The target was phosphoribosylformylglycinamidine synthase subunit PurS from Alphaproteobacteria.

Target sequence: MNYKIEICVKLKNDVLDPQGKAIQKAAYSMGLKNISEINQGKFFEIVIRNANNLDKAKKLASELADKLLVNKIIENYEIASVKKI

Starting antibody Fv, numbered sequentially along each chain: VH: EVQLVESGGGLVQPGGSLRLSCVASGLTLEDAKSSWVRQAPGKGLEWVSAISAYQDDTYYSDSVKGRFTISRDSSMNTLYLQMDSLRVEDTAVYFCARYGWRRTEDEETLIKAFAYWGQGTLVTVSS VL: QSVVTQPPSVSAAPGQKVTISCSGGSFNIGRNYVSWYQQLPGTAPKLLIYDNNKRQSGIPDRFSGSKSGTSATLDITGLQTGDEADYYCGTSDSSTDGWVFGGGTKLTVL

This is the structural model for those sequences.
């Protein structure tokens, strides 16, 4: 069975986000007021083919995240959704 | 049908230790955040500890940090809480709680809230 | 210090409406989604509302939630005697990487 898996990656709470701050400053300069905070992250859409079941697909996606998608020193991730395709 | 069943509560003296277990059925514990939440007699809910999905990232409230250890055995579908250096103020019912999944016909979406709860196990710390 | 405050009790007659408030700070309610839990006497908590305003499966639409700034509310309309319980709000706490519950509100249906 084939699955589409969505993974959200965010910086850990105690990690500085200079690019998010730069974007926030730029938005304010452009007149986009009332934006109090911008924090950026990564989003991955993963297609897994020929998985035995949904649990196996999630496990494979978590291994991919651990090894390649996420710097575990500064980032956290979650599997946000799983869709059978 | 999802069930979370806690065990391991009991009477223990201050300074003692207990290990709580939470056996899950009808879901795979490792695919979302798991947590221990306690409730002292006549009091409100207090978050104690959590463990992340798939990763072994662990989190503790300040009241238990350094004394309690959360762990998960994914092959046994079981969550644990090792409680050391117990104090009288640790007396409570301890609940196993778990994030959920909202399911439609073709999709699951993570619920980042405690959708599943056990019935709790009583820990009494008294001399 | 992360503190989330609820009124200790509220009451209303059957068929009426109550509102339960949940007040916190920028690092809990202000930055994170709020969920609401019902605890009937002698039972485990049950999830009512998640993501501020989404009902959990099986929860009737007379329960609704909202959030504004660092405050959240649970509205219960058409009160029934079976709604008599303790109600808790909860949210992630970005300052501790943990979780926090409000102090709880006892609803009495008179």
């Amino acid at each position: 069975m084939n699955y589409k898996i969505e993974i959200c990656v965010k910086l850990k709470n105690d990690v500085l986000d200079p690019q998010g701050k730069a974007i926030q400053k730029a938005a304010y300069s452009m007149g986009l007021k009332n934006i109090s905070e911008i924090n950026q992250g990564k989003f991955f859409e993963i297609v897994i083919r020929n998985a035995n079941n949904l649990d196996k697909a999630k496990k494979l996606a978590s291994e991919l995240a651990d090894k390649l998608l996420v710097n575990k020193i500064i980032e956290n991730y979650e599997i946000a959704s799983v869709k059978k395709i | 049908e999802v069930q979370l069943v806690e065990s391991g509560g009991g009477l223990v003296q201050p300074g003692g230790s207990l290990r709580l277990s939470c056996v899950a059925s009808g879901l795979t514990l490792e695919d979302a955040k798991s947590s221990w939440v306690r409730q002292a007699p006549g009091k409100g809910l207090e978050w104690v500890s959590a463990i992340s999905a798939y990763q072994d990232d662990t989190y503790y409230s300040d009241s238990v940090k350094g004394r309690f250890t959360i762990s998960r055995d994914s092959s046994m579908n079981t969550l644990y809480l090792q409680m050391d250096s117990l104090r009288v103020e640790d007396t409570a019912v301890y609940f196993c709680a778990r994030y959920g999944w909202r399911r439609t016909e073709d999709e699951e979406t993570l619920i980042k809230a405690f959708a599943y709860w056990g019935q709790g196990t009583l820990v009494t710390v008294s001399s | 210090q992360s503190v989330v405050t609820q009124p200790p009790s509220v009451s209303a007659a059957p068929g009426q409406k109550v509102t339960i408030s949940c007040s916190g700070g920028s690092f809990n309610i202000g930055r994170n989604y709020v969920s609401w839990y019902q605890q009937l006497p002698g039972t485990a908590p049950k999830l009512l509302i998640y993501d501020n305003n989404k009902r959990q499966s099986g929860i009737p639409d007379r329960f609704s939630g909202s959030k504004s700034g660092t405050s959240a509310t649970l509205d219960i309309t058409g009160l029934q005697t079976g709604d008599e319980a303790d109600y808790y709000c909860g949210t992630s706490d970005s300052s501790t990487d943990g979780w926090v519950f409000g102090g709880g509100t006892k609803l009495t249906v008179l």

All structures and mutational effects described here came from computation, and none was measured experimentally.

The heavy-chain E107A mutant was predicted to bind about as tightly as the baseline, the best design so far and at this point the starting Fv. In CDR-H3, E107 had only grazed target S81, V82 and K83, while alanine rested against K83. The acid apparently contributed little, and the mutation was not kept.

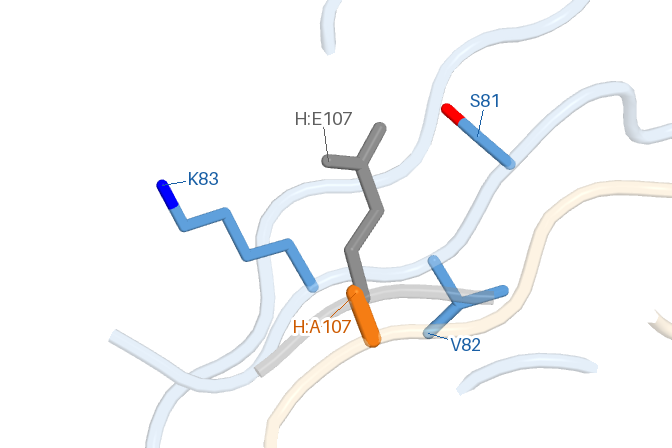
Heavy-chain E107A near target S81, V82 and K83, with the old side chain gray, the new one orange and target residues blue. Here and below, any dashes link polar atoms that lie close in one sampled model; the discussion ignores those that don't recur across predictions.

Set against the baseline, heavy-chain L110V was a far weaker predicted binder. L110 in CDR-H3 had lain against target strand residues E78 and A80, with a backbone-to-backbone hydrogen bond to A80. The valine mutant could not be placed reliably on the target, so its contacts were unknown. A shorter side chain branching next to the backbone may have fitted poorly. Leucine stayed.

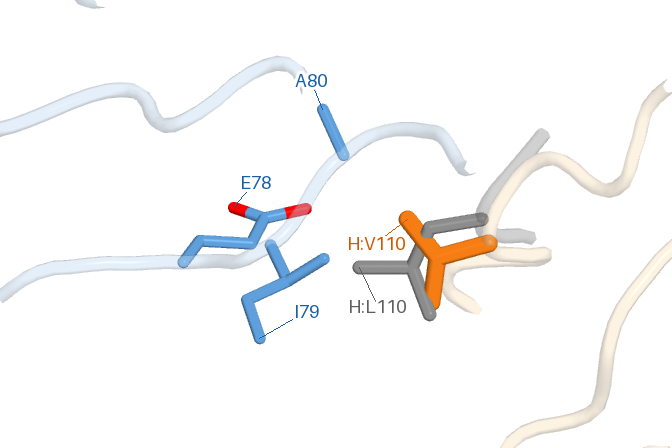
Heavy-chain L110V with target E78, I79 and A80.

The modelled grip of heavy-chain T109R on the target tightened. This CDR-H3 threonine had merely brushed target A80 and S81. Arginine lay against S81 and formed a salt bridge with target E6, so its length and positive charge probably recruited an acid that threonine could not reach. T109R entered the baseline.

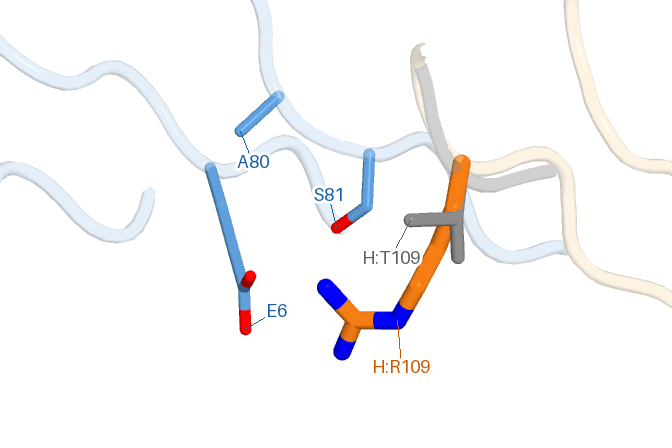
Heavy-chain T109R with target E6, A80 and S81.

Heavy-chain E30Q was computed to bind about as well as the baseline. The CDR-H1 glutamate had formed a salt bridge with target helix residue K59, whereas glutamine made no lasting contact. Heavy-chain T28 also lost its hydrogen bond to target D55, and heavy-chain Q55 gained one to the backbone of target E75. Either the salt bridge was worth little or the changes offset each other. E30 was retained.

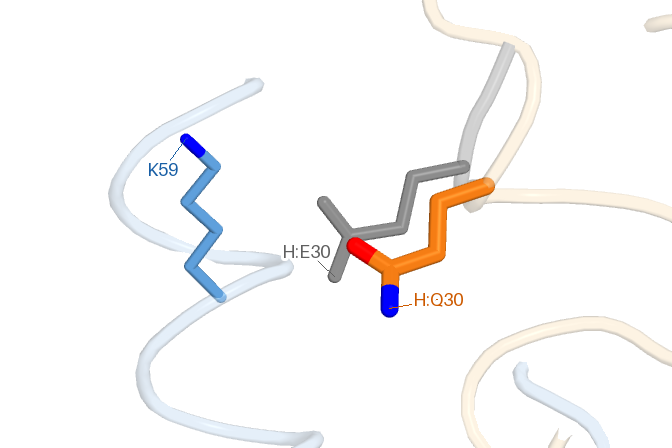
Heavy-chain E30Q with target K59.

Heavy-chain L110T was a much weaker binder than the baseline in the prediction. Leucine's contacts with target E78 and A80 gave way to a complex too uncertain to interpret. Threonine shares valine's short, beta-branched shape, which suggested that this shape suited the site poorly whether polar or not. The mutation was dropped.

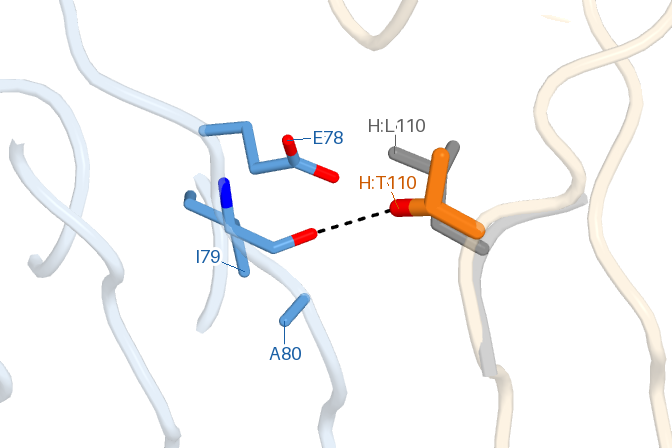
Heavy-chain L110T with target E78, I79 and A80.

With heavy-chain E108W, the predicted hold on the target strengthened. E108 in CDR-H3 had touched target L54, formed a salt bridge with K58 and hydrogen-bonded backbone to backbone with V82. Tryptophan gave up the salt bridge but kept the backbone bond and lay against both L54 and V82, while heavy-chain D106 gained contact with target K84. Covering these hydrophobic residues of helix and strand seemed to be worth more than the charge pair. E108W joined T109R in the baseline.

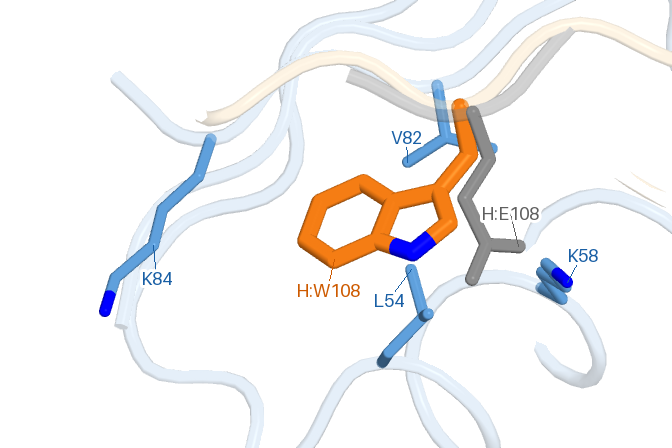
Heavy-chain E108W with target L54, K58, V82 and K84.

The heavy-chain L110G mutant was expected to bind less tightly than the baseline. Glycine kept the backbone hydrogen bond to target A80 but lost leucine's packing there. Heavy-chain W108 also lost side-chain contact with target V82, and heavy-chain K112 its packing against target E78. Leucine therefore appeared to support its neighbours, although having no side chain cost less than having a beta-branched one. L110 remained.

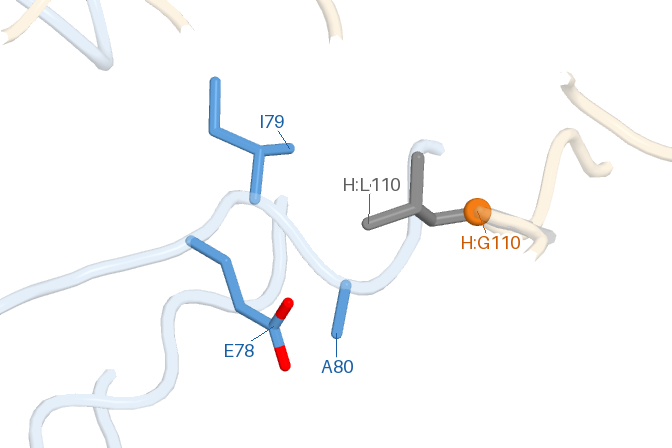
Heavy-chain L110G with target E78, I79 and A80.

Compared with the baseline, heavy-chain W108F was a far weaker modelled binder. Phenylalanine kept tryptophan's contacts with target L54 and V82, including the backbone bond, and also touched D55 and K58. Heavy-chain Y54, Q55 and D57 gained contacts with target Y77, N76 and K12, respectively. In CDR-H1, however, T28 and D31 drew away from target D55, and E30 lost its salt bridge to target K59. The smaller ring may have reseated the binder unfavorably, though the contacts did not explain so large a drop. W108 stayed.

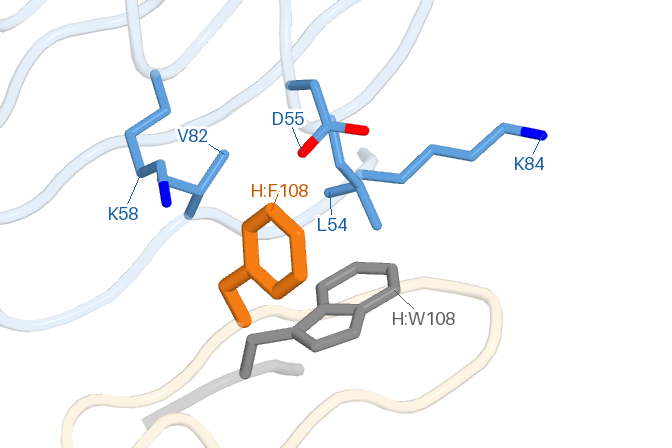
Heavy-chain W108F with target L54, D55, K58, V82 and K84.

The predicted grip of heavy-chain Y54T loosened sharply. This CDR-H2 tyrosine had rested against target helix residues K58, K59 and S62, but threonine only skimmed S62 and Y77. The hydrogen bond from heavy-chain T28 to target D55 disappeared too. A broad ring can cover the hydrocarbon stems of lysines, and threonine was probably too small to do so. Y54 was kept.

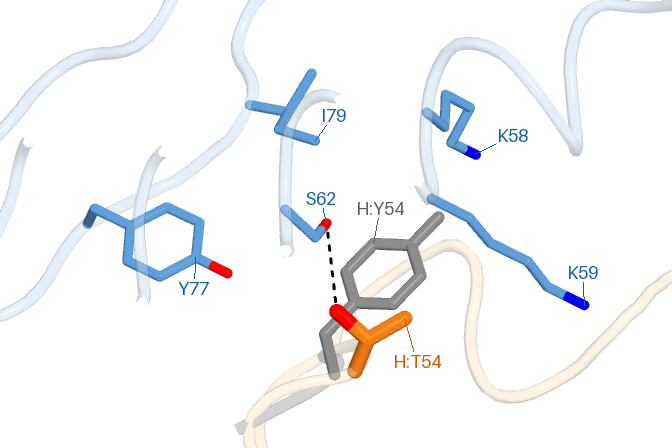
Heavy-chain Y54T with target K58, K59, S62, Y77 and I79.

Heavy-chain S52R was predicted to bind more tightly than the baseline. The CDR-H2 serine had made no stable contact, whereas arginine reached target strand residue N76, lying against it and hydrogen-bonding to it. Heavy-chain Q55 and D57 also gained hydrogen bonds to N76, and D57 formed a salt bridge with target K12, although heavy-chain K112 lost its packing against target E78. The long arginine seemed to organize a polar network around N76. S52R was added to the baseline.

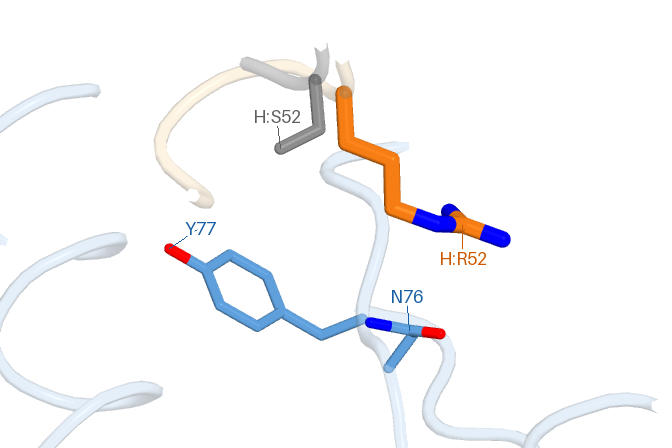
Heavy-chain S52R with target N76 and Y77.

Heavy-chain T28R was computed to be a roughly equivalent binder to the baseline. The CDR-H1 threonine had hydrogen-bonded to target D55, but arginine hardly reached that acid, and heavy-chain Y54 lost contact with target K59. Placing an opposite charge nearby had not been enough to produce a salt bridge. The mutation was set aside.

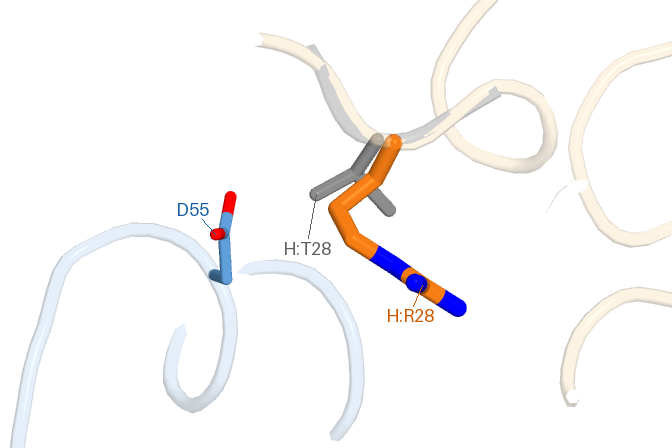
Heavy-chain T28R with target D55.

The modelled hold of heavy-chain R52Y on the target slackened. Tyrosine still lay against target N76 but lacked arginine's hydrogen bond. Heavy-chain Y59 gained a hydrogen bond to N76 while heavy-chain Q55 lost its own, and heavy-chain E107 lost contact with target K83. Reaching N76 with a bulky group was apparently insufficient to sustain the arrangement that arginine supported. R52 remained.

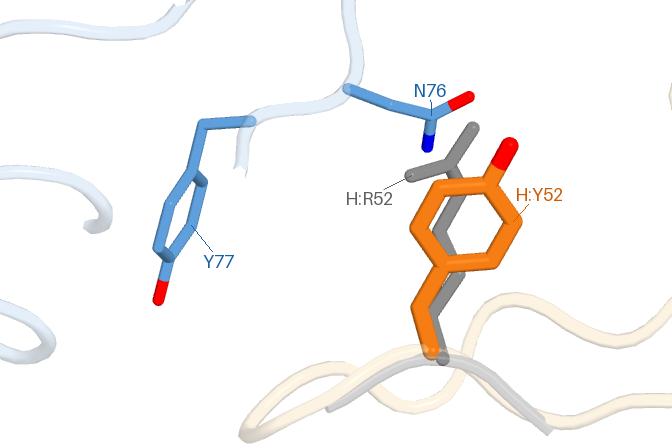
Heavy-chain R52Y with target N76 and Y77.

The light-chain D93H mutant was expected to bind about as tightly as the baseline. Neither residue at this CDR-L3 position made persistent contact with the target, which probably explained the tolerance. Heavy-chain K112 regained its packing against target E78 without evident benefit. The baseline was unchanged.

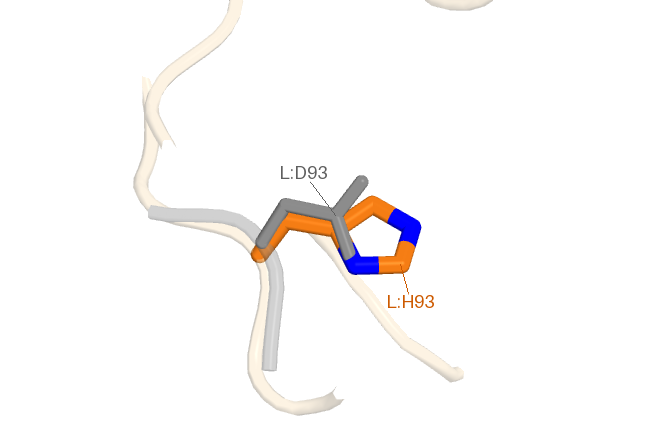
Light-chain D93H, with no target residue close enough to be drawn.

Set beside the baseline, light-chain D97S was a comparable predicted binder. D97 in CDR-L3 had rested against target loop residue N13, and serine hydrogen-bonded to it instead. Meanwhile, heavy-chain R52 lost its hydrogen bond to target N76, so gain and loss may have cancelled. D97S was not adopted.

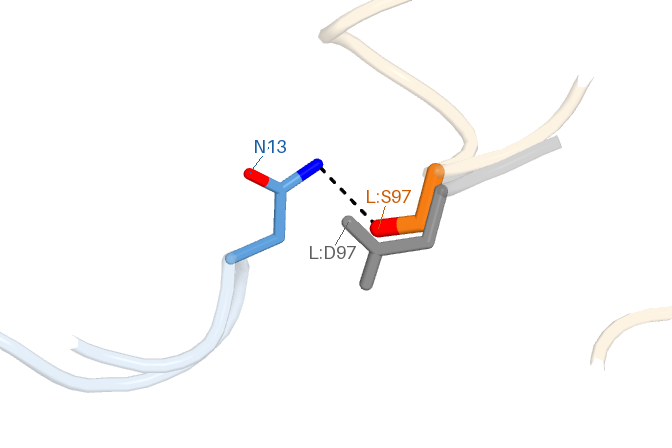
Light-chain D97S with target N13.

The computed grip of light-chain D97N neither tightened nor loosened appreciably. Asparagine kept aspartate's contact with target N13 and added a hydrogen bond, but the bond between heavy-chain R52 and target N76 was again lost. Together with serine, this suggested that the position needed no negative charge, and that R52's value did not rest on that bond alone. D97 stayed.

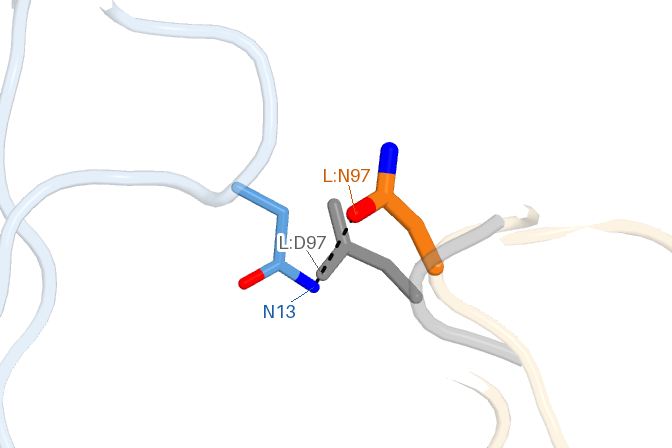
Light-chain D97N with target N13.

Heavy-chain Q55N was predicted to bind far less tightly than the baseline. The CDR-H2 glutamine had hydrogen-bonded to target N76 and the backbone of Y77, while lying against Y77. Asparagine made only glancing contact with target K72, E75, N76 and Y77. It carries the same amide on a chain one methylene shorter, so lost reach was the likely cause. Q55 was retained.

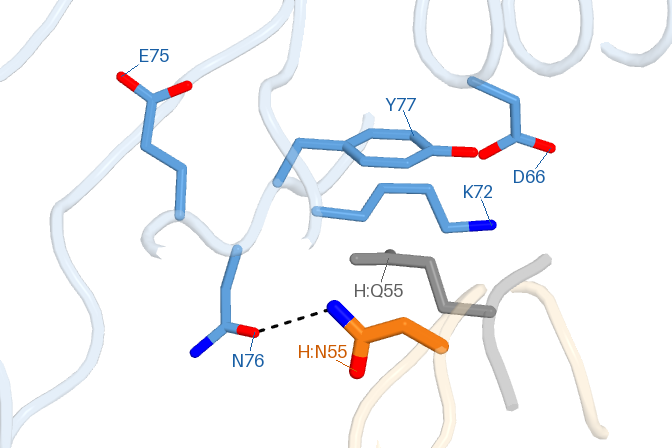
Heavy-chain Q55N with target D66, K72, E75, N76 and Y77.

Heavy-chain R103E and the baseline were about equal binders in the prediction. Neither arginine nor glutamate at this CDR-H3 position engaged the target consistently, which likely made the charge reversal harmless. Heavy-chain W108 gained contact with target Y3, while heavy-chain Y54 and E107 lost theirs with target K59 and K83, respectively. The mutation was not carried forward.

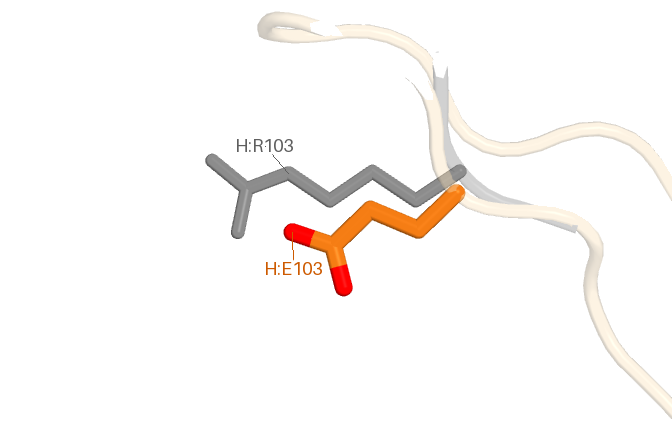
Heavy-chain R103E, with no target residue close enough to be drawn.

The modelled grip of light-chain R31N on the target held roughly steady. The CDR-L1 arginine had formed a salt bridge with target loop residue E37, which asparagine scarcely touched. That charge pair seemed to add little, perhaps because it was exposed to water. R31 was left in place.

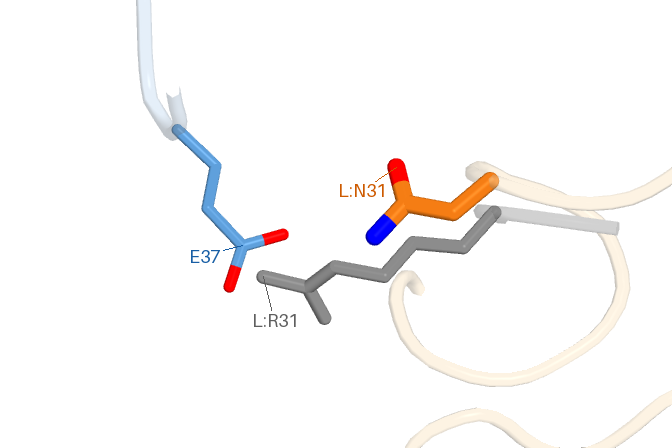
Light-chain R31N with target E37.

The best design overall carried heavy-chain S52R, E108W and T109R. It was predicted to bind far more tightly than the starting Fv, with a confidently modelled interface.

Final sequence: VH: EVQLVESGGGLVQPGGSLRLSCVASGLTLEDAKSSWVRQAPGKGLEWVSAIRAYQDDTYYSDSVKGRFTISRDSSMNTLYLQMDSLRVEDTAVYFCARYGWRRTEDEWRLIKAFAYWGQGTLVTVSS VL: QSVVTQPPSVSAAPGQKVTISCSGGSFNIGRNYVSWYQQLPGTAPKLLIYDNNKRQSGIPDRFSGSKSGTSATLDITGLQTGDEADYYCGTSDSSTDGWVFGGGTKLTVL

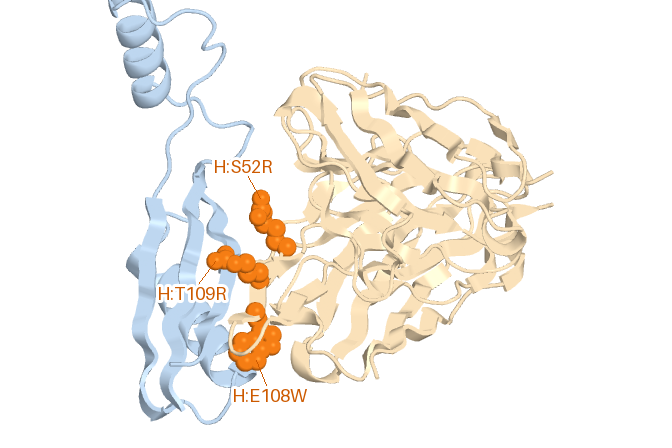
The final complex, with the target pale blue, the binder pale orange and side chains that differ from the start as orange spheres.

Overall, the predictions favored an interface carried by heavy-chain CDR-H3 and CDR-H2. CDR-H3 paired through its backbone with target A80, V82 and K84. It did best with a large tryptophan at 108 over target L54 and V82, a long, positive arginine at 109 reaching target E6, and leucine at 110 against target E78 and A80. CDR-H2 did best with arginine at 52 beside target N76, a broad tyrosine ring at 54 against the target helix at K58, K59 and S62, and glutamine at 55, long enough to hydrogen-bond to target N76 and Y77.

The predictions argued against shrinking heavy-chain W108, Y54 or Q55, against tyrosine at heavy-chain 52, and against glycine or, especially, valine or threonine at heavy-chain 110. The substitutions tried at heavy-chain 28, 30, 103 and 107 and light-chain 31, 93 and 97 made little predicted difference, even when they removed a salt bridge. Side-chain shape and reach along the target's strand and neighbouring helix appeared to matter most.